# A nanobody against a Holliday junction resolvase

Our target was a Holliday junction resolvase from Actinomycetes.

Target sequence: MGNSAKNKGDRFEREAVTALVELLPEFAVENPMRMLGAGRKDDIGDLSVLPDTAVQVRAKKDMGQAIRSSAEDSVKQAANGRVPYALGMVPILGTRANQVRWLACTALDAWPGGMDPVAEFAIVSKALAWVRDDAGPHGYRPWQRLERVGLLRGPGYPALIAPLEAWTDAYRRMSEADTLLAA

Starting nanobody, numbered sequentially rather than by an antibody scheme: QLQLVESGGGLVQPGGSLRLSCEASGFSVEYYSMGWYRQAPGKQRELVAFINHLGITIYADSVKGRFTISRDNAKNTVYLQMNSLRPEDTAIYYCAKPRGLWPGARTLRYAYWGKGTPVTVSS

Every complex here was modeled and every binding outcome predicted, with nothing measured.

## CDR1 and CDR3 around target D109

We began with two replacements in CDR1, Y31T and S33R, and predicted affinity was far lower. Binder Y31 had rested against target L108 and P158, while S33 had hydrogen-bonded to target D109. The variant could not be placed reliably. Arginine may have been too long for serine's place, but this step could not separate the two replacements. The starting design remained our reference.

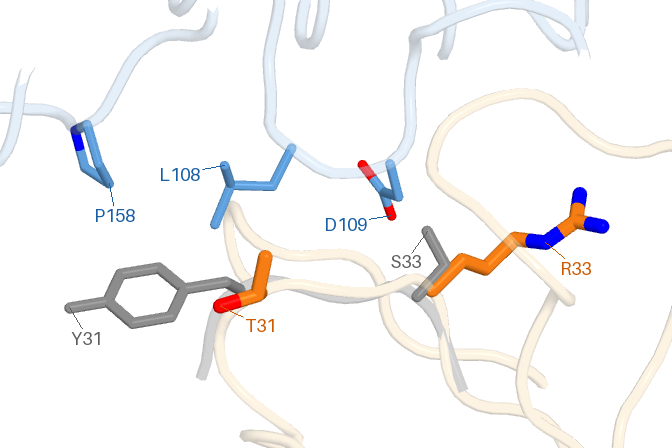
Y31T and S33R laid onto the earlier pose, with old side chains gray, new ones orange, and target L108, D109 and P158 blue. These views use one predicted model apiece and draw its polar contacts as dashes; a bond that most other predictions lack is treated as absent in the text.

Next came R99H in CDR3, which was expected to help. The arginine had only grazed target G113 and G114, and the histidine lay just as lightly by Y85, D109 and G114. Next door, however, binder G100 gained a backbone-to-backbone hydrogen bond with target D109, so perhaps the shorter side chain let the loop settle. This became the reference.

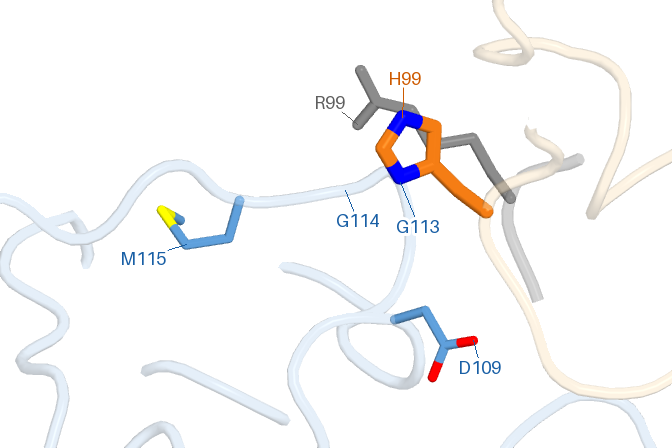
R99H beside target D109, G113, G114 and M115.

## The surface around target A79

With N52M in CDR2, predicted affinity was lower, and we kept the asparagine. Both side chains merely brushed target V75 and A79. Elsewhere, binder H53 gained a hydrogen bond to target D109, while binder R109 lost its salt bridge to target D178. That loss may have mattered, as the local contacts explained little.

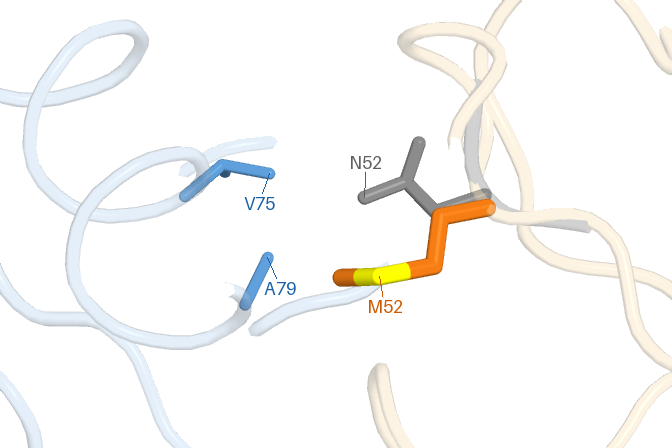
N52M near target V75 and A79.

W102Y in CDR3 left predicted affinity about the same. Tryptophan had covered target A79, R82 and V83. Tyrosine kept R82 and V83, and binder R106 lost contact with target M174. Another aromatic ring seemed adequate here, but the reference stayed as it was.

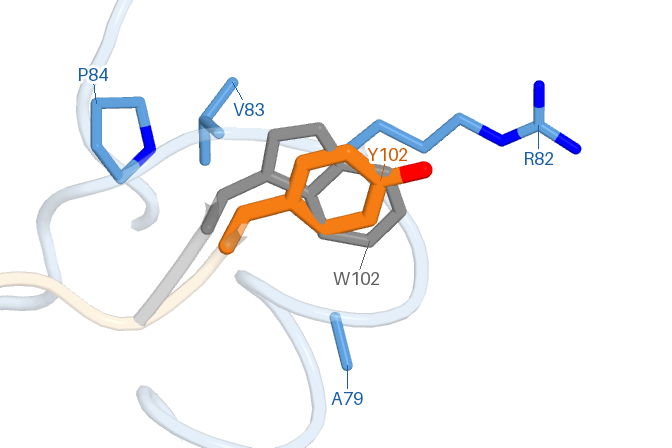
W102Y with target A79, R82, V83 and P84.

## Hydrophobic contacts across the CDRs

We then took Y31T alone, and it was inferior by the score. Threonine still met target L108 but no longer reached P158, as the larger ring had, so Y31 stayed. This setback was milder than in our first step, suggesting that S33R had added to the damage there, although the reference had since changed.

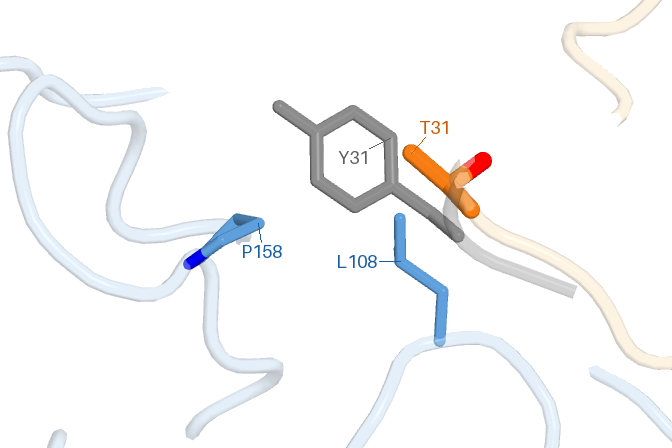
Y31T next to target L108 and P158.

L54G in CDR2 was expected to hurt, and was dropped. Leucine had leaned on V75 and K76 of a target helix, whereas glycine held no lasting contact. Binder L101 also lost target A86. A new hydrogen bond from binder H53 to target D109 apparently did not make up for the missing nonpolar surface.

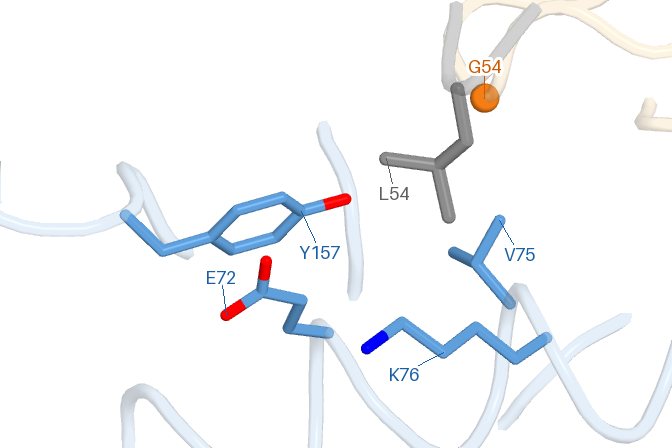
L54G facing target E72, V75, K76 and Y157.

The next step paired H53S with L101V, and predicted affinity was higher. Serine kept histidine's hydrogen bond to target Y157 but gave up its packing against V75 and Y157. Valine kept target V75 and the backbone hydrogen bond to P84, shedding leucine's packing against A78, P84, Y85, A86 and A110. Those losses did not explain the gain, though smaller residues may have fitted with less strain. Both entered the reference, with neither credited alone.

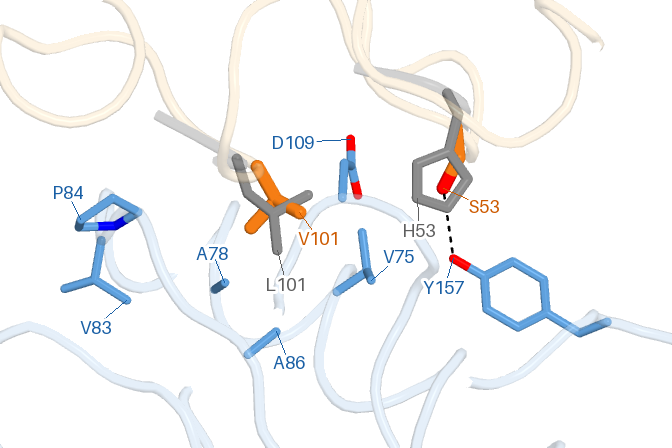
H53S and L101V among target V75, A78, P84, A86 and Y157.

## The target loop from D109 to G114

S33K together with H99T was far inferior by the score. In the reference, binder S33 hydrogen-bonded to target D109, and binder H99 now nestled against D109, W111 and G114, bonding to their backbone. The variant had no dependable placement and was discarded. Either loss could have been responsible, but once again a pair that offered D109 a positive charge from position 33 had fared badly.

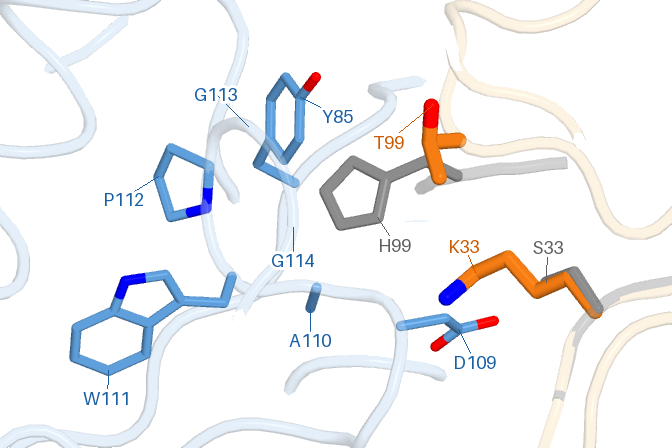
S33K and H99T laid onto the earlier pose, by target Y85 and D109 through G114.

## The target surface from E72 to V83

For W102L, predicted affinity was much lower, so tryptophan stayed. Leucine touched the same target residues, A79, R82 and V83, which left the drop unexplained by contacts alone. Since tyrosine had been tolerated, we might infer that this patch preferred a flat ring, which can lie along an arginine side chain.

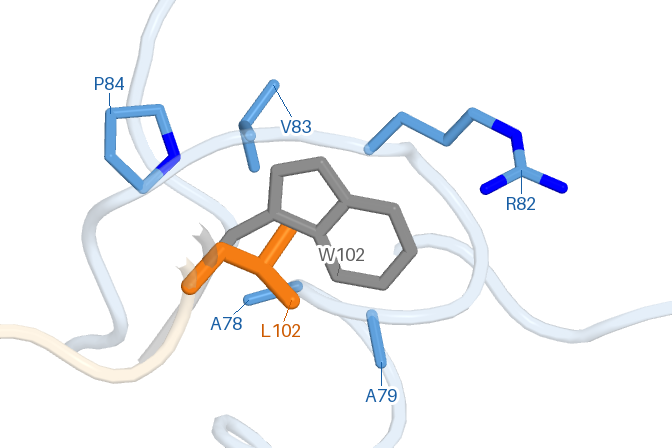
W102L against target A79, R82 and V83.

Combining L54H and W102D was expected to hurt badly, and neither was kept. Binder L54 had lain against target E72, V75 and K76, and W102 against A79, R82 and V83. No trustworthy arrangement emerged for the variant. Putting polar groups at both hydrophobic contacts was a plausible cause, as burying them means stripping away their water.

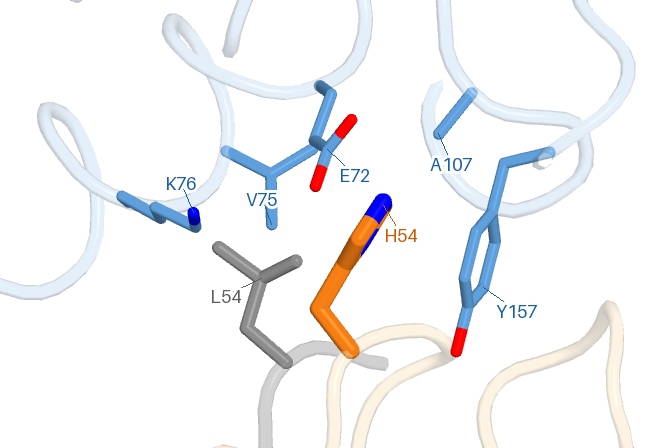
L54H near target E72, V75, K76 and Y157.

Then came W102F, which was superior by the score and joined the reference. Phenylalanine retained tryptophan's contacts with target A79, R82 and V83. Its compact ring may have suited the patch by offering the flat face that leucine lacked, without tryptophan's bulk or tyrosine's hydroxyl.

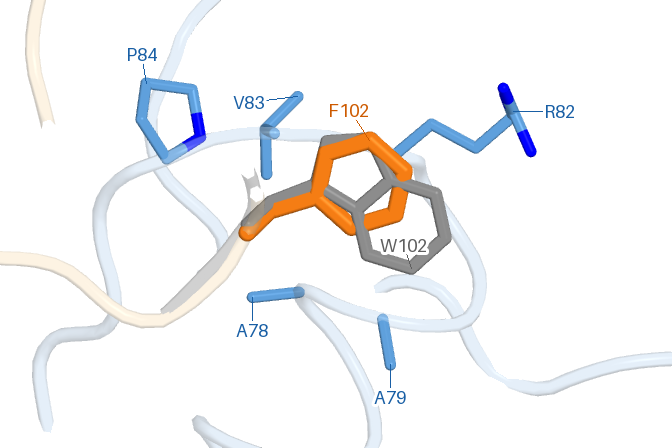
W102F against target A79, R82 and V83.

## CDR3 and CDR1 beside target A110

H99P gave lower predicted affinity, and histidine stayed. It had fitted against target D109, G113 and G114 and hydrogen-bonded to the backbone of W111 and G114. Proline, which cannot donate a hydrogen bond, only skimmed that loop. Binder V101 picked up contacts with target D109 and A110, apparently too little to compensate.

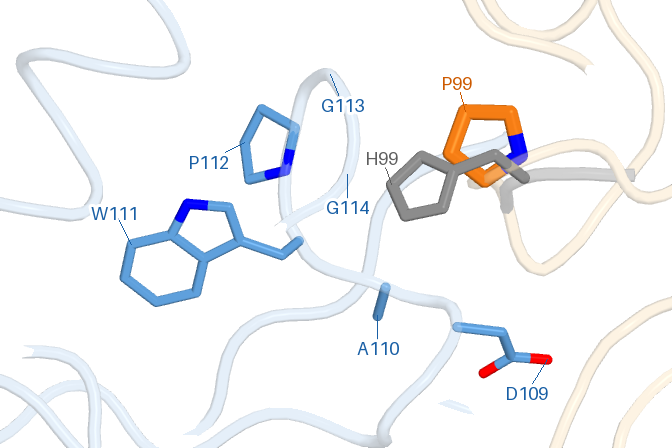
H99P along target D109 through G114.

Y32R with V101I was far inferior by the score and was set aside. Arginine kept tyrosine's contact with target L108 but lost D109. Isoleucine spread beyond valine's V75 and Y85 onto target A78, P84, A86, D109 and A110, yet lost the backbone hydrogen bond to P84. Binder H99 also lost packing against target D109 and G114. Extra bulk may have displaced CDR3, though Y32R could equally have been at fault.

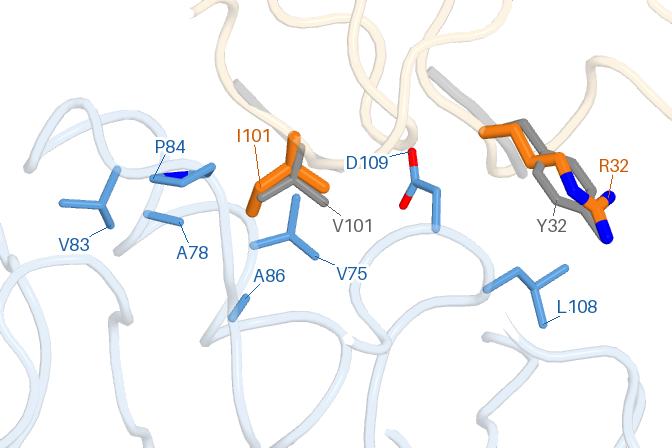
Y32R and V101I among target V75, P84, A86, L108 and D109.

## The surface around target Y157 and P158

When Y31M accompanied S53W, predicted affinity was far lower, leaving the reference unchanged. Methionine kept target L108 and P158 and added Y157. Tryptophan pressed against target E72, A107 and Y157, but serine's hydrogen bond to Y157 disappeared. Binder H99 also lost its packing with target D109 and its bond to G114. The added surface seemed a poor trade for those interactions.

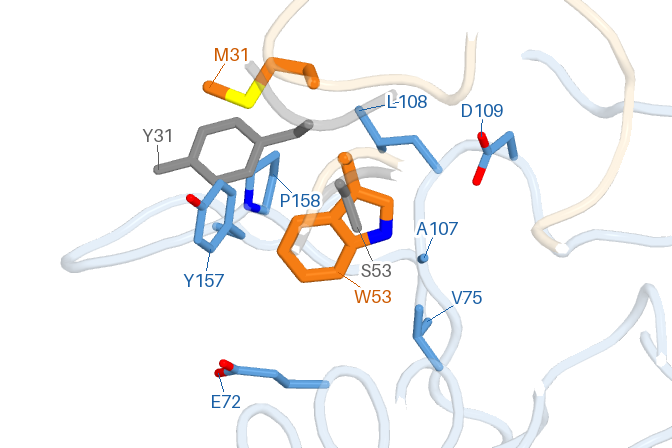
Y31M and S53W with target E72, A107, L108, Y157 and P158.

S53F plus G100L was expected to hurt greatly, and we carried neither forward. Phenylalanine exchanged the hydrogen bond to target Y157 for packing against V75, A107 and Y157. Leucine reached target Y85 but lost glycine's backbone bond to D109. Binder H99 lost its D109 contact and its bonds to target W111 and G114. Larger side chains had again coincided with broken hydrogen bonds, possibly through crowding.

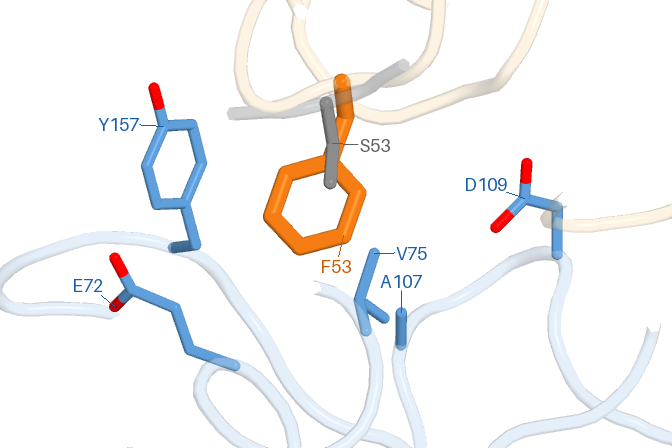
S53F beside target V75, A107 and Y157.

With Y31D, predicted affinity was essentially unchanged, so the reference kept tyrosine. Aspartate held target L108, lost P158 and formed a salt bridge with R153. Binder H99 gained a hydrogen bond to the backbone of target G113 but lost packing against D109 and G114, and binder Y110 left G113. The salt bridge may have supplied compensation that threonine could not.

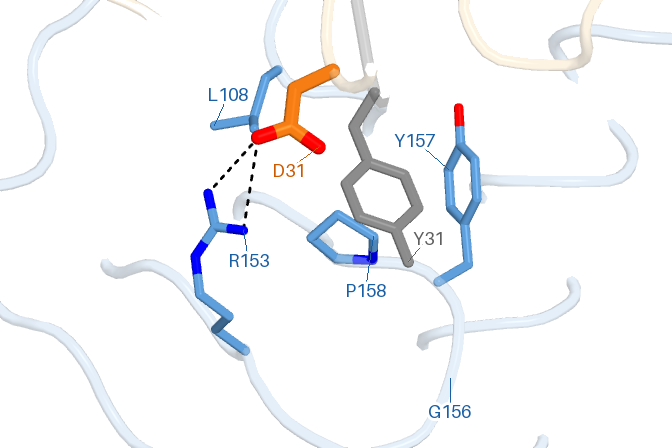
Y31D near target L108, R153 and P158.

## The whole interface

Our best design carried H53S, R99H, L101V and W102F. Its predicted affinity was far higher than at the start, and its interface was modeled with confidence.

Final sequence: QLQLVESGGGLVQPGGSLRLSCEASGFSVEYYSMGWYRQAPGKQRELVAFINSLGITIYADSVKGRFTISRDNAKNTVYLQMNSLRPEDTAIYYCAKPHGVFPGARTLRYAYWGKGTPVTVSS

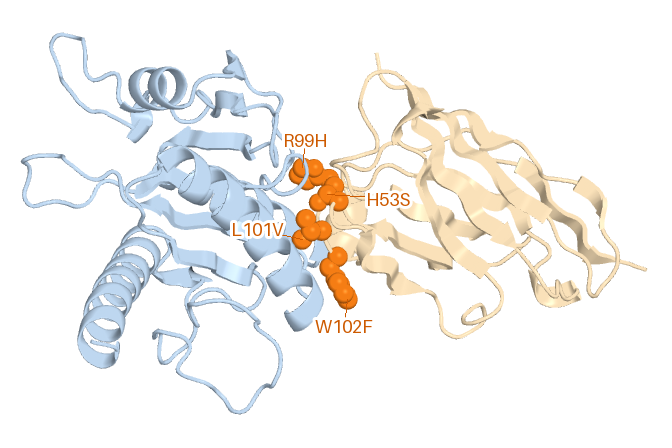
The final complex, with the target pale blue, the binder pale orange and side chains that differ from the start as orange spheres.

So what did this target want from a binder? The predictions favored hydrogen bonds to its D109–G114 loop, supplied by binder S33, H99 and the backbone of G100, with Y32 resting alongside. They favored a pair of small residues, S53 bonding to target Y157 and V101 bonding through its backbone to target P84.

They also favored a hydrophobic leucine at binder position 54 against the target helix, and an aromatic ring at 102, preferably phenylalanine, over target A79, R82 and V83. Binder position 31 accepted either tyrosine or a salt-bridging aspartate. Binder R106 and R109 formed salt bridges with target D178, and R106 with target D52 as well, though neither arginine was tested by replacement.

The predictions argued against threonine at binder position 31, methionine at 52, glycine at 54, proline at 99 and leucine at 102. Less certainly, because the evidence came from pairs, they discouraged long positive side chains at 32 and 33, polar replacements at 54 and 102 together, and added bulk at 53, 100 and 101. Above all, they favored keeping well-placed hydrogen bonds over simply touching more of the target.